Mutating an antibody Fv against an Nbr1 FW domain-containing protein

The starting design was an antibody Fv modelled against an Nbr1 FW domain-containing protein from Chloroflexota. All structures and binding effects described here were computed, and none was measured.

Target sequence, possibly one domain of the protein: MRPWWWICLTCLLGAGLLAACAPSKSTSVVFVPPTAARSATEATPSASMPPPPRASATPQCTPQLRYLEDLSIPDGSIVQPGETLDKRWAVENAGNCNWDASYSLRLIAGPALGAPESMPLYPARAGTQAVIRILFTAPQANGIYRSAWQAFDPRGVPFGDPIFIEIQVGGP

Starting Fv: VH: EVQLVQSGGDLVQPGGSLRLSCAVSGFTFSKDDMTWVRQAPGRGLEWVSLIDTNGNTYYADSVKGRFTISRDNSKNTLYLQMNSLRVEDTAVYYCARIVQLAISTLVLDYWGQGTLVTVSS VL: DIQMTQSPSALSASVGDRVTITCQASQDILSSLNWYQQKPGKAPKLLIYDASKLYTGVPSRFSGGGSGTDFTFTISSLQPEDIATYYCHQLVDEPFTFGQGTKVELK

The two are predicted to dock like this:
Amino acid sequence: MRPWWWICLTCLLGAGLLAACAPSKSTSVVFVPPTAARSATEATPSASMPPPPRASATPQCTPQLRYLEDLSIPDGSIVQPGETLDKRWAVENAGNCNWDASYSLRLIAGPALGAPESMPLYPARAGTQAVIRILFTAPQANGIYRSAWQAFDPRGVPFGDPIFIEIQVGGP
Amino acid sequence: EVQLVQSGGDLVQPGGSLRLSCAVSGFTFSKDDMTWVRQAPGRGLEWVSLIDTNGNTYYADSVKGRFTISRDNSKNTLYLQMNSLRVEDTAVYYCARIVQLAISTLVLDYWGQGTLVTVSS
Amino acid sequence: DIQMTQSPSALSASVGDRVTITCQASQDILSSLNWYQQKPGKAPKLLIYDASKLYTGVPSRFSGGGSGTDFTFTISSLQPEDIATYYCHQLVDEPFTFGQGTKVELK
């Protein structure tokens, strides 16, 4: 059992401080085009309209994400300070919601490691597998770092398995 | 051998209705998502509709409210009910199977032979 | 919406020529891009999936590459049977869009 996000406290020397800094760095996210994220939400608008009729048939879907495996950068990988890290995970859309640009992937524990703390979740149809990818930048200071992330639905509710990267900056 | 055999194409007037069928053999139909793709004469391919294994349906904006995709798993048949047909719906319609061949990559691996729908006065 | 832009819309080439077609997605789709071949009067046929992977039974002269937003499709040595229209396609997010197609003809 490896709930890495709560173990993050044991690595406080190398990881904890960067979580608060907010990487907020504007751009570098490979699969986060800003325009697409906004387009997906136009289906609910009509803010100036009267409330819709109370629909007795408003079935809501239940989102679920199941972690499958790391596709890159195994836990404990030794990396160089400042190195760009192309971290990828295989996951399954195990719920009955199709993920679209109104869903997000957010940092929940540890440092952001140079990534934006929130980004659109890569789209995936319910029942299919997907790749989640984050480009990280290794910190300059030597140490062990863990960064944990989780999916959030359009209402900001977290769902599914957390995923994480674990690296050692600097050699033994 | 996988086969997707289409039927139901015709010449209809604007405002008319037509139902297309796609009879499937050679794979477990109930376990795969299915889609319709159309191609107007001399034009490119356009996605029309998709039905998943749970019966949820999805439509391109150009056909939403007029077309209904459905499946009958006991007959291994996919349907497209087209109502309120317009001249711009004139196309060859293809059914196709959706399968995941790589993580994050869905494909249309098997296609029907196509059926022509002509909408003209 | 994810828009797919192919270039060129048409080309003429001789047998044995290298042919390259490009496809650009309006947003990052990682490697989730597929290429289809359509011969006149026939249904499309899958050639390349996941940007670069060759579908079973497809000749090795066909290849694909790219990731993110910029993708390429290459026929290393054009054969007469390769005369067709080629489409890129994404099944990532609705609407599931095709490129406008590239018609390949013999010179």

Residues are numbered sequentially along each chain, not by an antibody numbering scheme. The Fv sat across target loop residues Asn98, Tyr122, Pro123 and Arg125 and a strand running through Thr128 to Arg133. Heavy-chain Asp33 formed a salt bridge with target Arg125, heavy-chain Leu50 and Leu106 lay against that arginine, and heavy-chain Tyr58 hydrogen-bonded to target Asn98. Heavy-chain Gln100, Ile103 and Ser104, in CDR-H3, lined the strand. Light-chain Ile29, Leu30, Ser32, Val92 and Asp93 gathered around target Tyr122 and Pro123. This design was the first parent, meaning the best design so far, from which each mutant was made and against which it was judged.

Mutant 1. Changing heavy-chain leucine 50 to serine and heavy-chain isoleucine 103 to proline gave an Fv predicted to bind better. In CDR-H2, Leu50 had rested against target Arg125, which the shorter serine only grazed. In CDR-H3, Ile103 had covered target Gln129, Ala130 and Val131, and proline kept the contacts with Gln129 and Ala130. Proline restricts the backbone and may have steadied the loop beside the strand. However, the Fv took a different pose, and this comparison could not apportion the gain between the mutations. Both were carried forward.

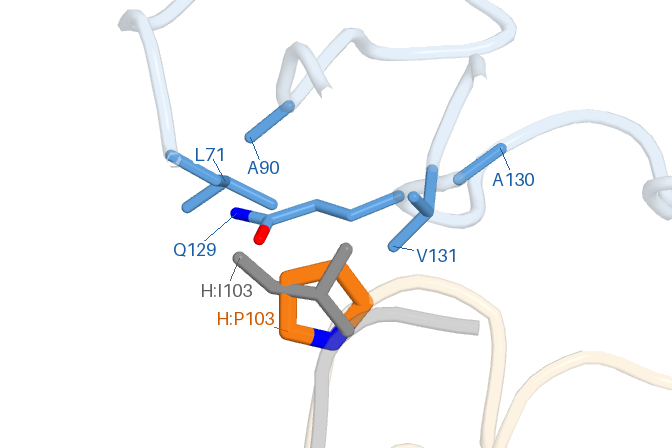
Heavy-chain isoleucine 103 to proline near target Gln129, Ala130 and Val131, with the old side chain in gray, the new one in orange and target residues in blue. Each close-up shows one of several predicted models, with close polar atoms joined by dashes; some don't hold up in repeat predictions, and the text doesn't count them.

Mutant 2. Heavy-chain proline 103 to leucine, with light-chain leucine 30 to phenylalanine, greatly underperformed in silico. Pro103 had lain against target Gln129 and Ala130, and Leu30, in CDR-L1, against target Tyr122, Val131 and Arg133. The mutant could not be placed reliably, so its new contacts were unknown. A looser CDR-H3, a ring crowding the light-chain site, or both could have been responsible. The parent was kept.

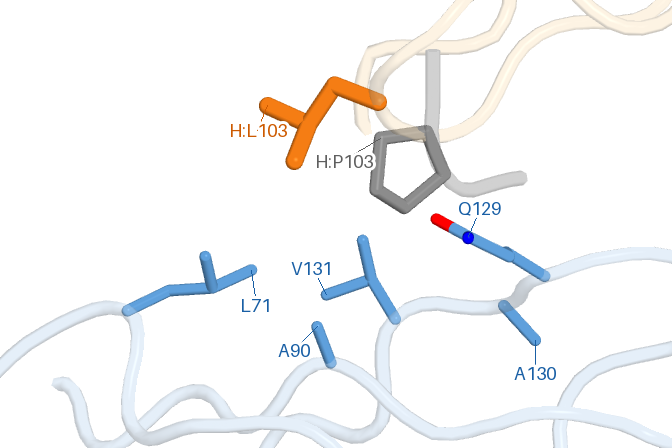
Heavy-chain proline 103 to leucine, laid onto the parent's pose, with target Ala90, Gln129, Ala130 and Val131.

Mutant 3. With heavy-chain proline 103 changed to threonine and light-chain valine 92 to isoleucine, predicted affinity was far lower. Val92, in CDR-L3, had fitted against target Tyr122 and Pro123, and no dependable binding mode emerged for the mutant. Threonine gave up the proline ring beside the strand, while isoleucine added bulk to an existing contact. Either could have mattered, and both were dropped.

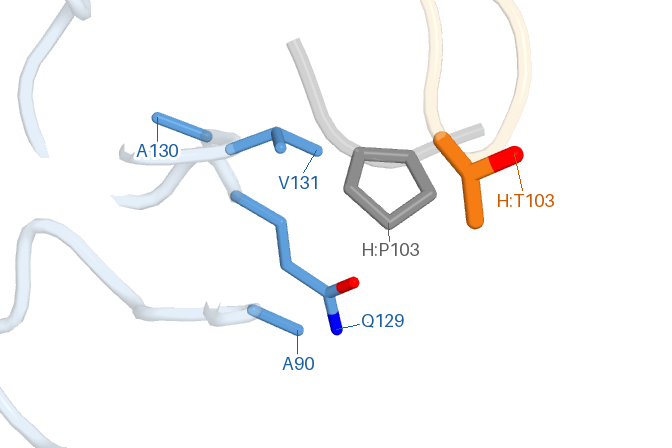
Heavy-chain proline 103 to threonine beside target Ala90, Gln129, Ala130 and Val131.

Mutant 4. Heavy-chain leucine 106 to glutamate was predicted to stabilize the complex. This CDR-H3 leucine had offered target Arg125 only a nonpolar surface, whereas glutamate formed a salt bridge with it. The pose shifted, and a salt bridge that light-chain Glu94 had made with the same arginine was lost. The net gain suggested that position 106 was the better place from which to meet the positive charge. This mutant became the parent.

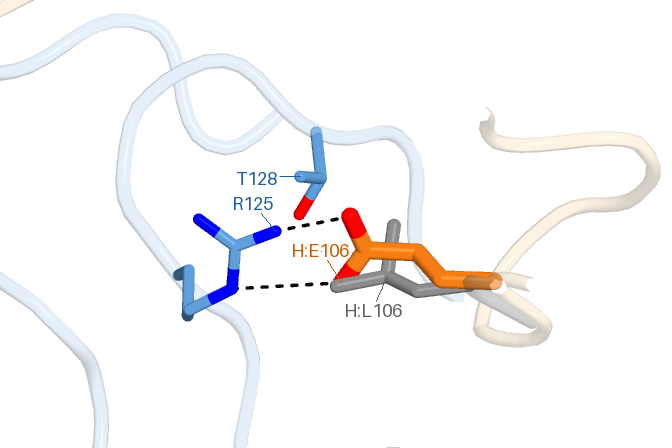
Heavy-chain leucine 106 to glutamate with target Arg125 and Thr128.

Mutant 5. Mutating heavy-chain serine 104 to glycine left the design far behind in the prediction. Serine had touched target Tyr122 and Val131, hydrogen-bonded to the Val131 backbone, and paired main chain to main chain with target Gln129. Glycine preserved only the Gln129 pairing, and neighbouring heavy-chain Pro103 exchanged target Ala130 for Ala90. The small polar side chain probably anchored the loop, and glycine's flexibility may have added to the cost. Ser104 stayed.

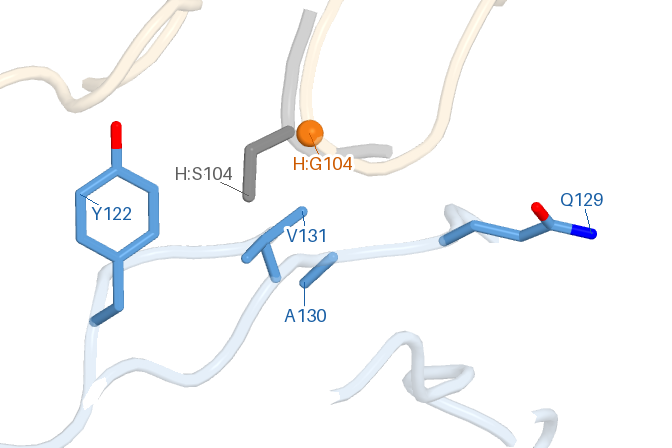
Heavy-chain serine 104 to glycine among target Tyr122, Gln129, Ala130 and Val131.

Mutant 6. The mutation of heavy-chain glutamine 100 to threonine was predicted to bind much worse. Glutamine had stretched along target Thr128 and Gln129 and hydrogen-bonded to the Gln129 backbone. With threonine, the placement of the Fv became uncertain. Although also polar, threonine is short and branched, and probably could not reach the strand in the same way. It was not retained.

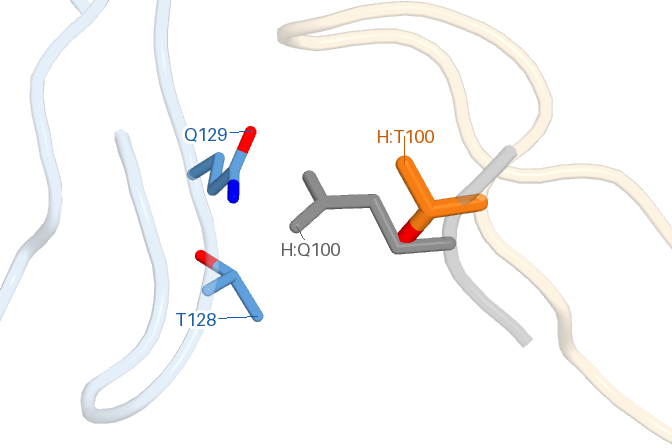
Heavy-chain glutamine 100 to threonine next to target Thr128 and Gln129.

Mutant 7. Light-chain leucine 30 to tyrosine, together with light-chain aspartate 93 to isoleucine, underperformed in silico. In a shifted pose, tyrosine kept leucine's contacts with target Tyr122 and Val131 and also reached Arg133. Asp93, in CDR-L3, had sat against target Pro123, but isoleucine lost that contact and only brushed target Val32. Wider contact at position 30 thus came with a loss at position 93, and their effects could not be separated. The parent was unchanged.

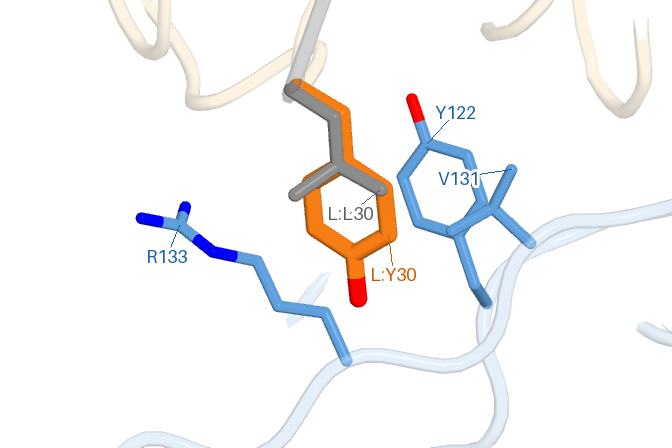
Light-chain leucine 30 to tyrosine, with the parent laid onto the new pose, near target Tyr122, Val131 and Arg133.

Mutant 8. Light-chain leucine 30 to tryptophan was predicted to destabilize the complex severely. Leucine had nestled against target Tyr122 and Val131, and the mutant yielded no trustworthy arrangement. Tyrosine had at least been accommodated here, so the larger fused ring may have exceeded the available room. Leu30 remained.

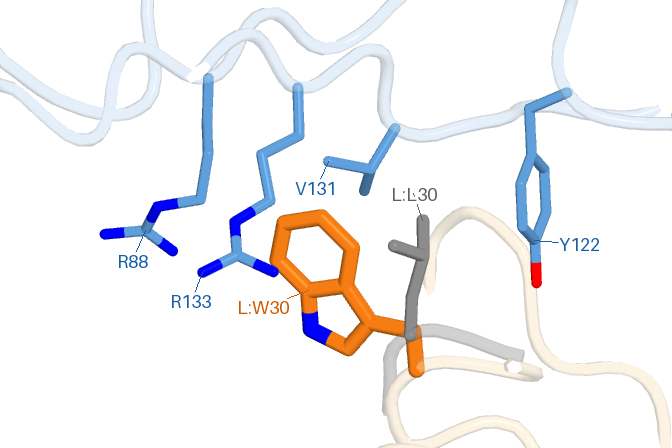
Light-chain leucine 30 to tryptophan with target Arg88, Tyr122, Val131 and Arg133.

Mutant 9. Heavy-chain aspartate 33 to leucine came out about level with the parent in the prediction. The pose shifted, and the salt bridge from this CDR-H1 position to target Arg125 gave way to nonpolar contact with the same residue. Arginine has a hydrocarbon stem as well as a charged tip, so packing may have compensated, particularly with heavy-chain Glu106 available to supply charge. With no gain, Asp33 was kept.

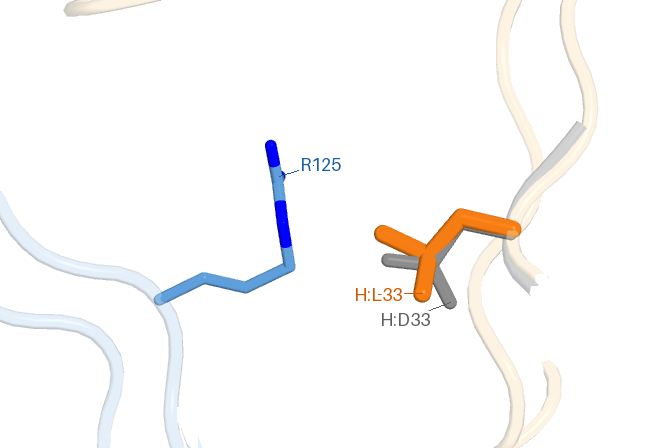
Heavy-chain aspartate 33 to leucine beside target Arg125, with the parent laid onto the new pose.

Mutant 10. Predicted affinity was much lower for heavy-chain aspartate 33 to phenylalanine combined with light-chain serine 32 to asparagine. Phenylalanine leaned on target Arg125 in place of the salt bridge, and asparagine, in CDR-L1, retained serine's hydrogen bond to target Tyr122. As the pose shifted, heavy-chain Ser104 lost contact with Tyr122 and light-chain Leu30 with target Val131. Leucine at position 33 had been tolerated, so lost charge alone seemed an unlikely explanation. Either larger side chain may have displaced the Fv, and neither was kept.

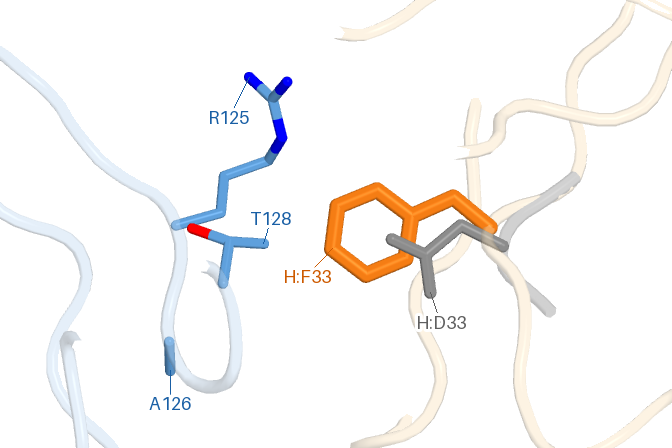
Heavy-chain aspartate 33 to phenylalanine, with the parent laid onto the new pose, near target Arg125, Ala126 and Thr128.

Mutant 11. Heavy-chain serine 50 to leucine, a return to the starting residue, came out ahead in the prediction. Serine had made no consistent target contact in the parent, while leucine again lay against target Arg125, probably filling space beside it. Heavy-chain Pro103 gained contact with target Ala90, and heavy-chain Gln100 lost contact with target Thr128. The result suggested that proline had driven the gain in mutant 1, although the background now included heavy-chain Glu106. This mutant became the parent.

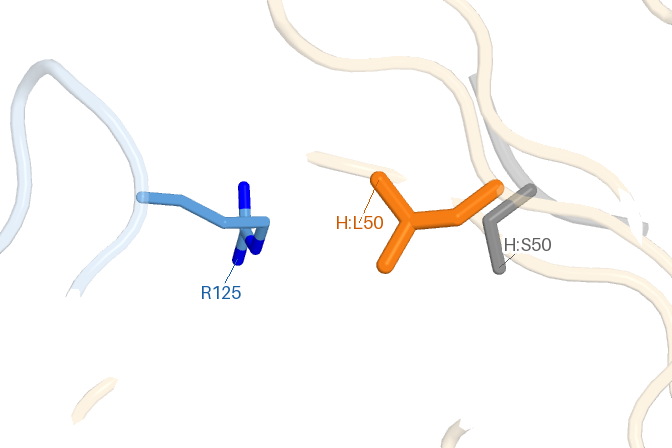
Heavy-chain serine 50 to leucine next to target Arg125.

Mutant 12. Changing heavy-chain serine 104 to leucine gave an Fv predicted to bind far worse. No reliable complex was obtained to replace serine's close fit with target Tyr122, Gln129 and Val131. Leucine, like glycine, lacks a hydroxyl, and it also needs more room than serine. Together, these mutants pointed to a tight site that favored a small hydrogen-bonding side chain. Ser104 was retained.

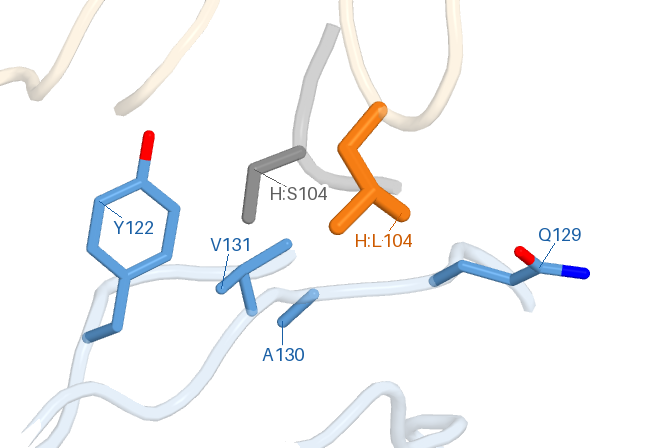
Heavy-chain serine 104 to leucine among target Tyr122, Gln129, Ala130 and Val131.

Mutant 13. Heavy-chain aspartate 52 to threonine, in CDR-H2, came out behind in the prediction. Both residues made only glancing contact with target Arg125, and heavy-chain Gln100 regained contact with target Thr128, so the contacts did not explain the decline. Aspartate may have attracted the arginine at a distance or supported the loop's shape. It stayed in place.

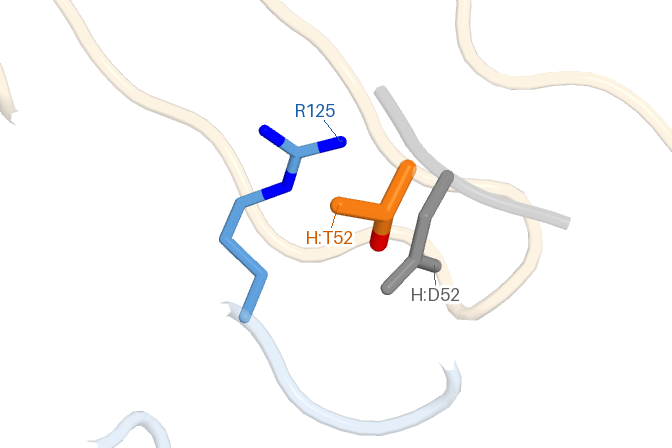
Heavy-chain aspartate 52 to threonine near target Arg125.

Mutant 14. For light-chain leucine 30 to glutamate, predicted affinity fell sharply, and the Fv had no well-defined position on the target. Although target Arg133 was nearby, leucine's partners in the parent were target Tyr122 and Val131. A carboxylate against these largely nonpolar surfaces would probably shed water at a cost without replacing the packing. The mutation was discarded.

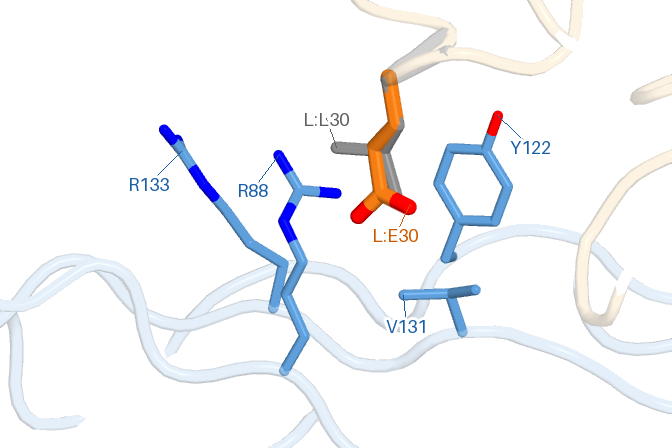
Light-chain leucine 30 to glutamate, laid onto the parent's pose, with target Arg88, Tyr122, Val131 and Arg133.

Mutant 15. Heavy-chain aspartate 33 to threonine, with heavy-chain leucine 50 to phenylalanine, was predicted to bind worse. Threonine lost the salt bridge and scarcely reached target Arg125, while phenylalanine maintained leucine's contact with it. In the shifted pose, heavy-chain Tyr58 lost Arg125 and heavy-chain Pro103 lost target Ala90, though heavy-chain Gln100 gained target Thr128. The arginine seemed less well enclosed, but neither mutation could be singled out. The parent stood.

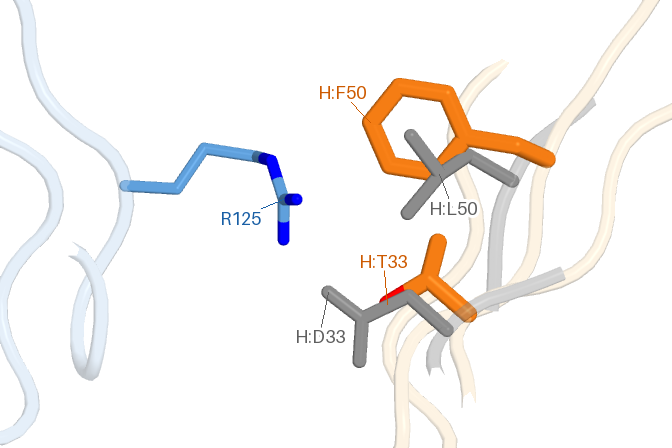
Heavy-chain leucine 50 to phenylalanine and aspartate 33 to threonine around target Arg125.

The best design overall was mutant 11, which differed from the start only by heavy-chain isoleucine 103 to proline and leucine 106 to glutamate. It was predicted to bind far better than the starting Fv, and its interface was modelled with confidence.

Final Fv: VH: EVQLVQSGGDLVQPGGSLRLSCAVSGFTFSKDDMTWVRQAPGRGLEWVSLIDTNGNTYYADSVKGRFTISRDNSKNTLYLQMNSLRVEDTAVYYCARIVQLAPSTEVLDYWGQGTLVTVSS VL: DIQMTQSPSALSASVGDRVTITCQASQDILSSLNWYQQKPGKAPKLLIYDASKLYTGVPSRFSGGGSGTDFTFTISSLQPEDIATYYCHQLVDEPFTFGQGTKVELK

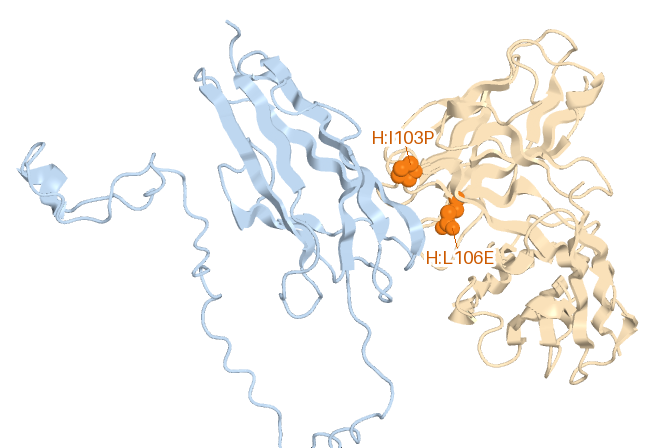
The whole final complex, with the target in pale blue, the Fv in pale orange and the side chains that differ from the start as orange spheres.

At target Arg125, the predictions favored charge combined with nonpolar packing: glutamate at heavy-chain 106 and leucine at heavy-chain 50, supported by heavy-chain Tyr58 and light-chain Phe96. Heavy-chain 33 accepted aspartate or leucine, and heavy-chain 52 did better as aspartate than as threonine.

Along target Gln129 to Val131, they favored the long polar reach of heavy-chain Gln100, the small hydroxyl-bearing Ser104 and probably the rigid Pro103, which was never changed alone. Around target Tyr122 and Val131, they favored a medium aliphatic side chain at light-chain 30. Light-chain Ser32, Val92 and Asp93 completed the contact with target Tyr122 and Pro123, though they were tested only in paired mutations. The predictions argued against shortening heavy-chain 100, removing or enlarging the side chain at heavy-chain 104, and placing a very large ring or a negative charge at light-chain 30.